# Tuning a nanobody against sulfur reduction protein DsrE

The surface this nanobody covers on sulfur reduction protein DsrE is mostly helical, with some loop residues alongside. It mixes small alanines and larger hydrophobic side chains with acidic and basic ones.

Target sequence: MADHHYLDNEEKSVVIVMTSGPSTAHRCATPFYIGAILASMEAEVSIFFTMEAVKLAQKGVAESFAAMEGGKTIIEFIRDAKAAGVKLYLCKPAMPGYKLTESDIIEEVDEIANASKMADLILACDKSMFF

Starting nanobody: EVQVVESGGGLVQPGGSLRLSCAASGFSLGGGGGPVAWYRQAPGNQHERVAIIFSTGIAYYRDSVKGRFTISRDNAKNTGYLQMNSLKSEDTAVYYCATSIYDPGGGGKPQTYWGQGTQVTVSS

None of these nanobodies has been made or assayed; structures and outcomes alike are computed. Numbering is sequential along each chain, with no antibody scheme. Each round alters the parent, the best design so far, in its binding loops (CDRs).

## Round 1: Ile58Val and Gly107Arg

Ile58 in CDR2 rests against target Tyr33, and Gly107 in CDR3 grazes target Glu107. Do these substitutions improve binding?

Prediction: No, binding weakens, and the parent stays.

The variant cannot be placed reliably on the target, so contacts do not reveal which substitution is responsible.

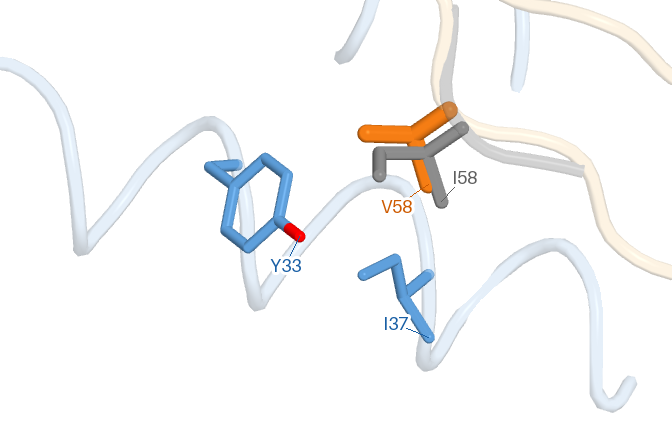
Ile58Val near target Tyr33 and Ile37, with the old side chain gray, the new one orange and target residues blue. The close-ups each come from a single predicted structure, whose polar contacts are dashed; the text follows the consensus of the predictions, so the two can differ.

## Round 2: Ile58Leu and Tyr60Phe

In CDR2, Ile58 meets target Tyr33, while Tyr60 lies against target Ser40 and Met41. Keep or toss this pair of substitutions?

Prediction: Toss; binding worsens.

No dependable pose emerges. Leucine moves a branch point and phenylalanine lacks a hydroxyl, but their effects cannot be separated here.

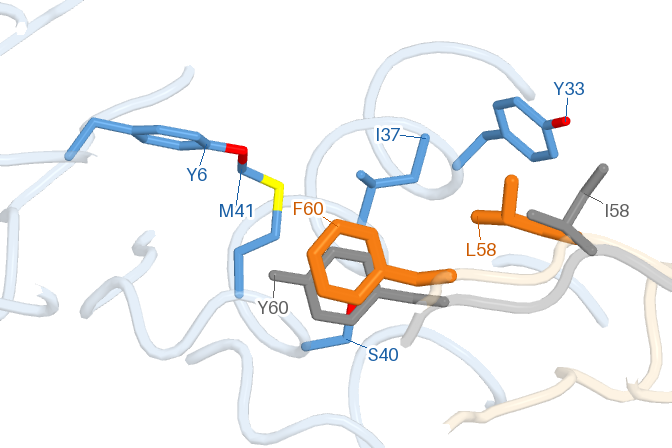
Ile58Leu and Tyr60Phe with target Tyr6, Tyr33, Ile37, Ser40 and Met41.

## Round 3: Gly34Arg

Gly34 in CDR1 only brushes target Asp80. Which tag fits Gly34Arg: better, worse or tie?

Prediction: Better, by a large margin. This becomes the parent.

Arg34 still only brushes Asp80, but the pose shifts. The binder's Gly31 and Gly33 gain backbone hydrogen bonds to target Arg79 and Asp80, respectively. Its Thr56 settles against Asp80, while its Tyr102 leaves Arg79. Arginine may restrain this flexible, glycine-rich loop, and its positive charge may suit the nearby aspartate.

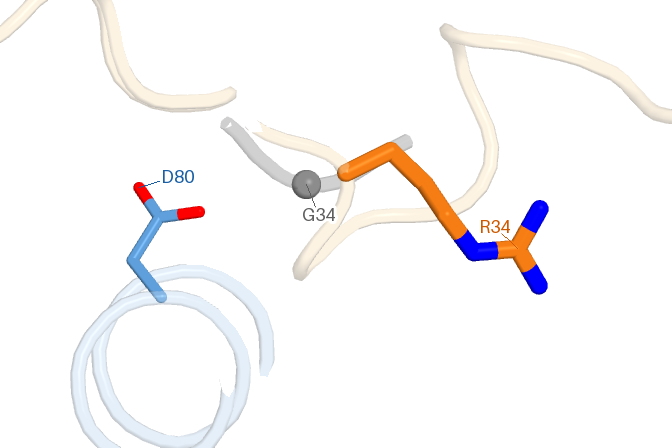
Gly34Arg beside target Asp80.

## Round 4: Phe54Leu

Phe54 in CDR2 sits against target Ala36, Asp80 and Ala84. How would binding shift with leucine here?

Prediction: It would likely weaken sharply, so Phe54 stays.

The variant has no trustworthy pose. The small target alanines probably leave room for a broad, flat ring that leucine cannot replace.

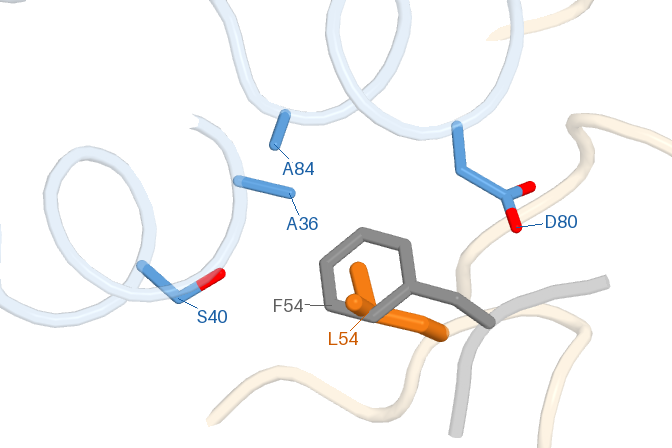
Phe54Leu among target Ala36, Ser40, Asp80 and Ala84.

## Round 5: Gly32Ser and Ala59Thr

Gly32 in CDR1 skims target Arg79, and Ala59 in CDR2 has no lasting target contact. Would this variant bind any differently from the parent?

Prediction: Yes, more strongly. Both substitutions carry forward.

Ser32 nestles against target Glu76 and Arg79 and hydrogen-bonds to the latter, while Thr59 still makes no consistent contact. The binder's Gly31 and Gly33 lose their backbone bonds, and its Ser55 loses a hydrogen bond to target Asp80. The small, polar serine plausibly suits its charged neighbours, but neither substitution is tested alone.

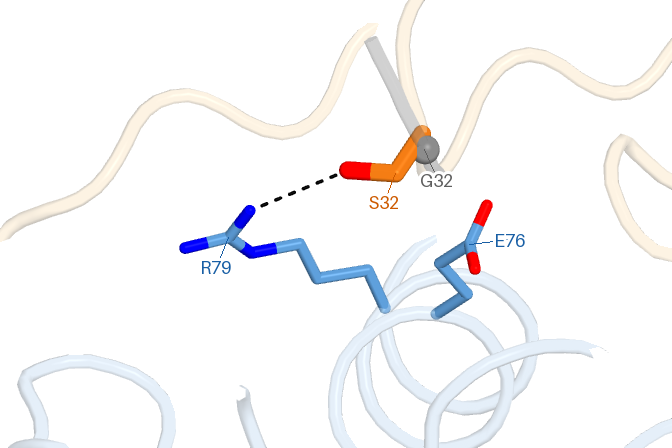
Gly32Ser with target Glu76 and Arg79.

## Round 6: Pro110Ser

Pro110 in CDR3 leans on target Ala83. Does serine make the nanobody bind better?

Prediction: No, binding stays about the same, and the parent is retained.

Ser110 only grazes target Lys82 and Ala83, while binder Pro104 comes against target Arg79. That gain may offset the lost packing.

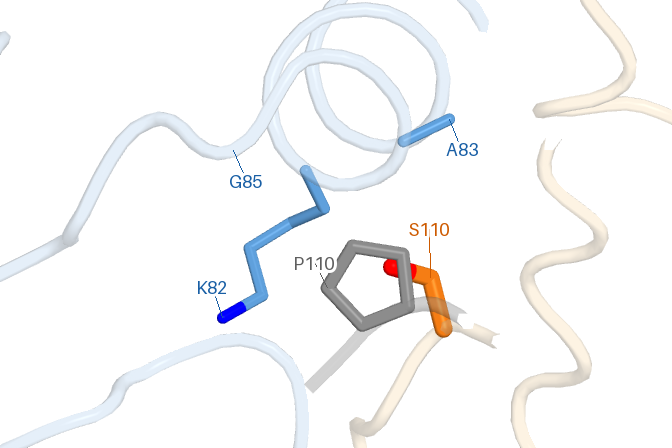
Pro110Ser near target Lys82, Ala83 and Gly85.

## Round 7: Gly105Ile

The backbone of Gly105 in CDR3 hydrogen-bonds to target Glu107. Is isoleucine one to keep or toss?

Prediction: Either; binding is essentially unaffected. Gly105 stays.

Ile105 holds no persistent target contact, which suggests that the backbone bond contributes little.

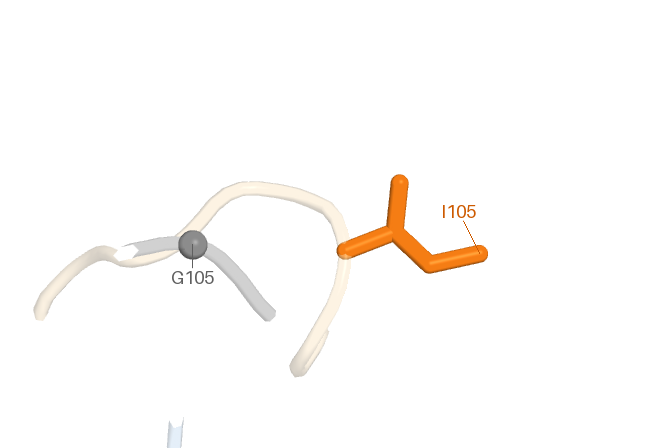
Gly105Ile, with the parent overlaid on the variant's pose and no target residue near enough to draw.

## Round 8: Ile58Leu and Tyr60Phe

In the current parent, Ile58 contacts target Tyr33, Ile37 and Phe77, and Tyr60 contacts target Ser40 and Met41. Is this pair now better, worse or a tie?

Prediction: Worse. Neither substitution is kept.

Leu58 loses target Phe77 and Phe60 loses target Ser40, although binder Ser100 gains a hydrogen bond to the backbone of target Ala83. The pair may fit the helical surface less well, but neither lost contact is shown to be the cause.

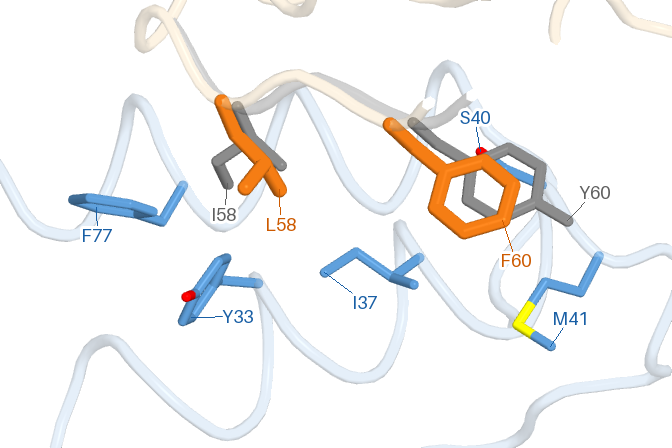
Ile58Leu and Tyr60Phe with target Tyr33, Ile37, Ser40, Met41 and Phe77.

## Round 9: Thr56Glu

Thr56 in CDR2 tucks among target Lys72, Glu76, Phe77 and Asp80, hydrogen-bonding to Asp80 through both backbone and side chain. How would glutamate shift binding?

Prediction: It would probably weaken greatly. Thr56 remains.

No reliable pose is found. A longer, negative side chain would likely crowd this site and repel the target's Glu76 and Asp80, besides removing the bonding hydroxyl.

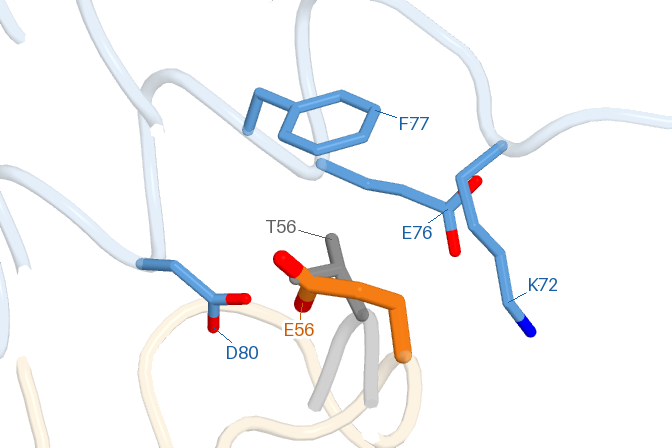
Thr56Glu overlaid on the parent's pose, with target Lys72, Glu76, Phe77 and Asp80.

## Round 10: Pro35Ala

Pro35 in CDR1 presses on target Ala83. Would alanine make any difference to binding?

Prediction: Yes, it strengthens, and this variant becomes the parent.

Ala35 makes only faint contact with target Ala83, so contacts do not explain the gain. Removing proline's ring may let the backbone settle more comfortably.

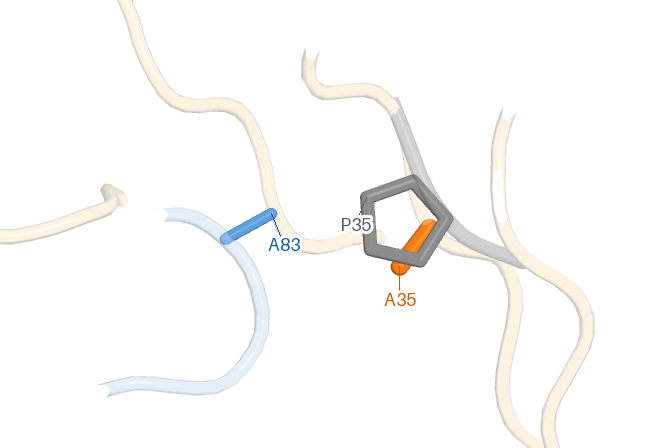
Pro35Ala beside target Ala83.

## Round 11: Arg34His

Arg34 in CDR1 just reaches target Asp80. Does histidine improve binding?

Prediction: No, the variant binds worse, so Arg34 stays.

His34 touches Asp80 just as lightly. Binder Ser32 loses packing with target Arg79, as does binder Tyr102 with target Lys82 and Ala83. New contacts from the binder's Phe54, Ser55 and Tyr102 apparently do not compensate. Simply replacing glycine seems not to be the whole story; arginine's charge or length may matter.

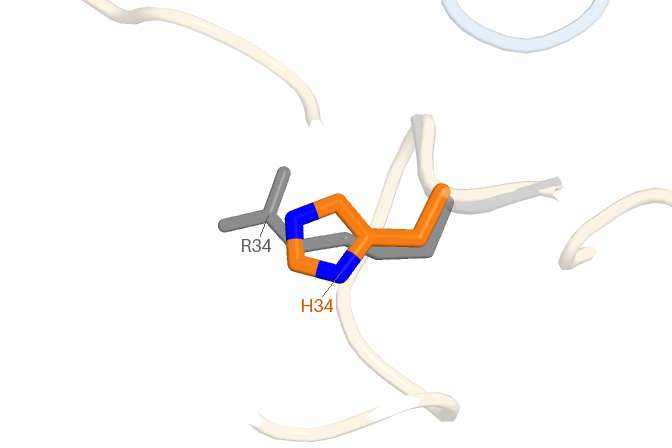
Arg34His, with no target residue near enough to draw.

## Round 12: Tyr60Asn

Tyr60 in CDR2 now covers target Ile37, Ser40 and Met41. Keep or toss asparagine?

Prediction: Either; binding hardly moves. The parent keeps Tyr60.

Asn60 only skims those residues, while binder Ile52 comes against target Ser40. The ring appears dispensable, perhaps because this neighbour compensates.

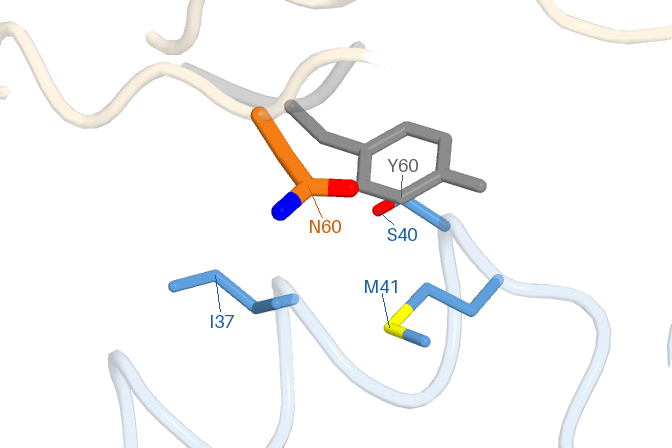
Tyr60Asn with target Ile37, Ser40 and Met41.

## Round 13: Ile58Thr

Ile58 in CDR2 lies on the hydrophobic patch of target Tyr33, Ile37 and Phe77. Does threonine rate better, worse or tie?

Prediction: Tie. Ile58 is retained.

Thr58 keeps Tyr33 and Ile37 but loses Phe77, so that contact seems optional. Like isoleucine, threonine branches near the backbone. So does valine, however, and its paired test in round 1 leaves the role of branching unsettled.

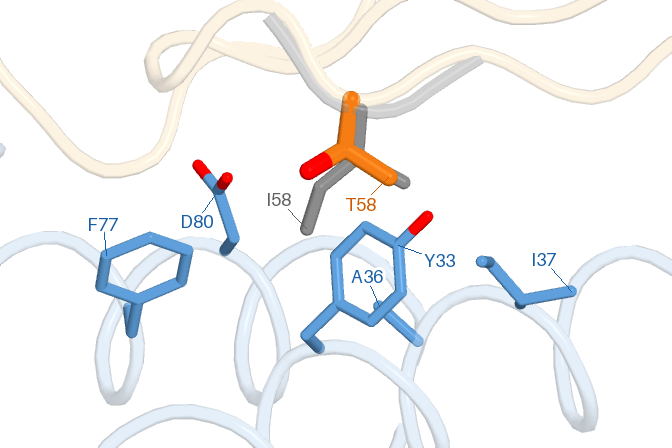
Ile58Thr among target Tyr33, Ala36, Ile37, Phe77 and Asp80.

## Round 14: Tyr102Ser

Tyr102 in CDR3 spans target Arg79, Lys82, Ala83 and Glu108. How would binding respond to serine?

Prediction: It would likely weaken, so Tyr102 stays.

Ser102 still meets Lys82 and Ala83 and hydrogen-bonds to the target backbone at Arg79 and Ala83, but packing against Arg79 and Glu108 disappears. The binder's Ile52 and Ser100 also gain contacts. A broad ring lying across long side chains is probably worth more than these additions.

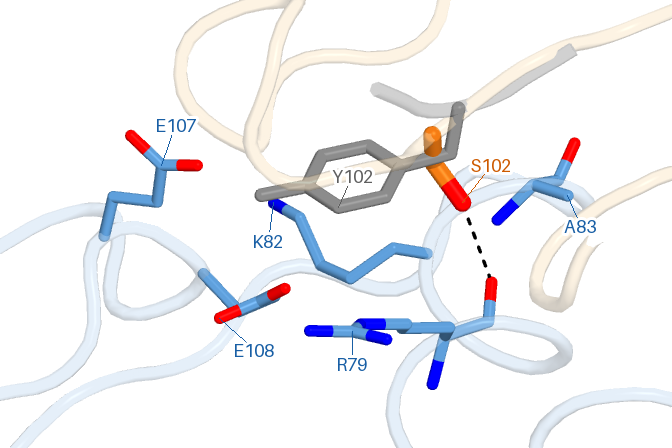
Tyr102Ser with target Arg79, Lys82, Ala83, Glu107 and Glu108.

## Round 15: Ser55Arg

The backbone of Ser55 in CDR2 hydrogen-bonds to target Asp80. Would the arginine variant bind differently from the parent?

Prediction: Yes, far more weakly. Ser55 is kept.

The variant cannot be positioned with confidence. Although its charge complements aspartate, arginine may be too bulky here, between the binder's closely engaged Phe54 and Thr56.

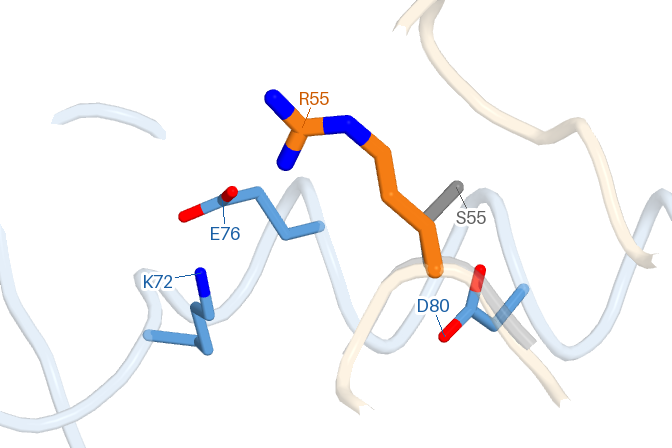
Ser55Arg overlaid on the parent's pose, with target Lys72, Glu76 and Asp80.

## What the predictions favor

The best design comes from round 10 and carries Gly32Ser, Gly34Arg, Pro35Ala and Ala59Thr. It is predicted to bind far better than the start, with a confidently modelled interface.

Its sequence: EVQVVESGGGLVQPGGSLRLSCAASGFSLGGSGRAVAWYRQAPGNQHERVAIIFSTGITYYRDSVKGRFTISRDNAKNTGYLQMNSLKSEDTAVYYCATSIYDPGGGGKPQTYWGQGTQVTVSS

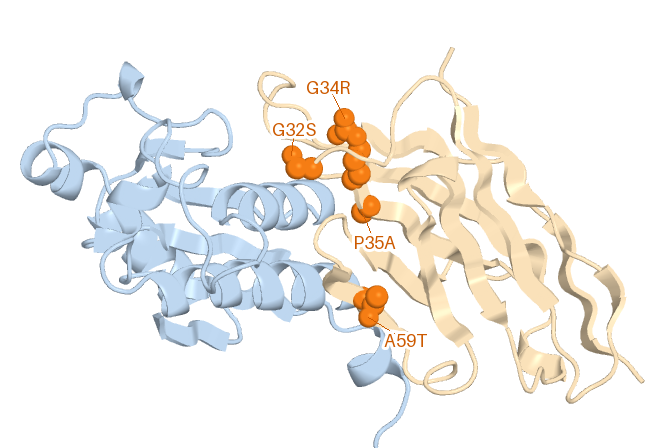
The final complex, with the target pale blue, the binder pale orange and side chains that differ from the start as orange spheres.

The predictions favor a CDR2 fitted closely around target Asp80, with an aromatic ring at binder position 54, a small residue at 55 and a compact hydrogen-bond donor at 56. In CDR3, they favor a broad tyrosine at 102. In CDR1, they prefer arginine at 34, alanine at 35 and serine at 32, the last tested only alongside Thr59. Framework Arg49 hydrogen-bonds to the backbone of target Ser40 but is never varied.

Binder positions 58, 60, 105 and 110 each tolerate the lone substitution tried. For predicted binding, the changes most worth avoiding are leucine at 54, arginine at 55 and glutamate at 56, followed by histidine at 34, serine at 102, and the pairs Ile58Leu with Tyr60Phe and Ile58Val with Gly107Arg.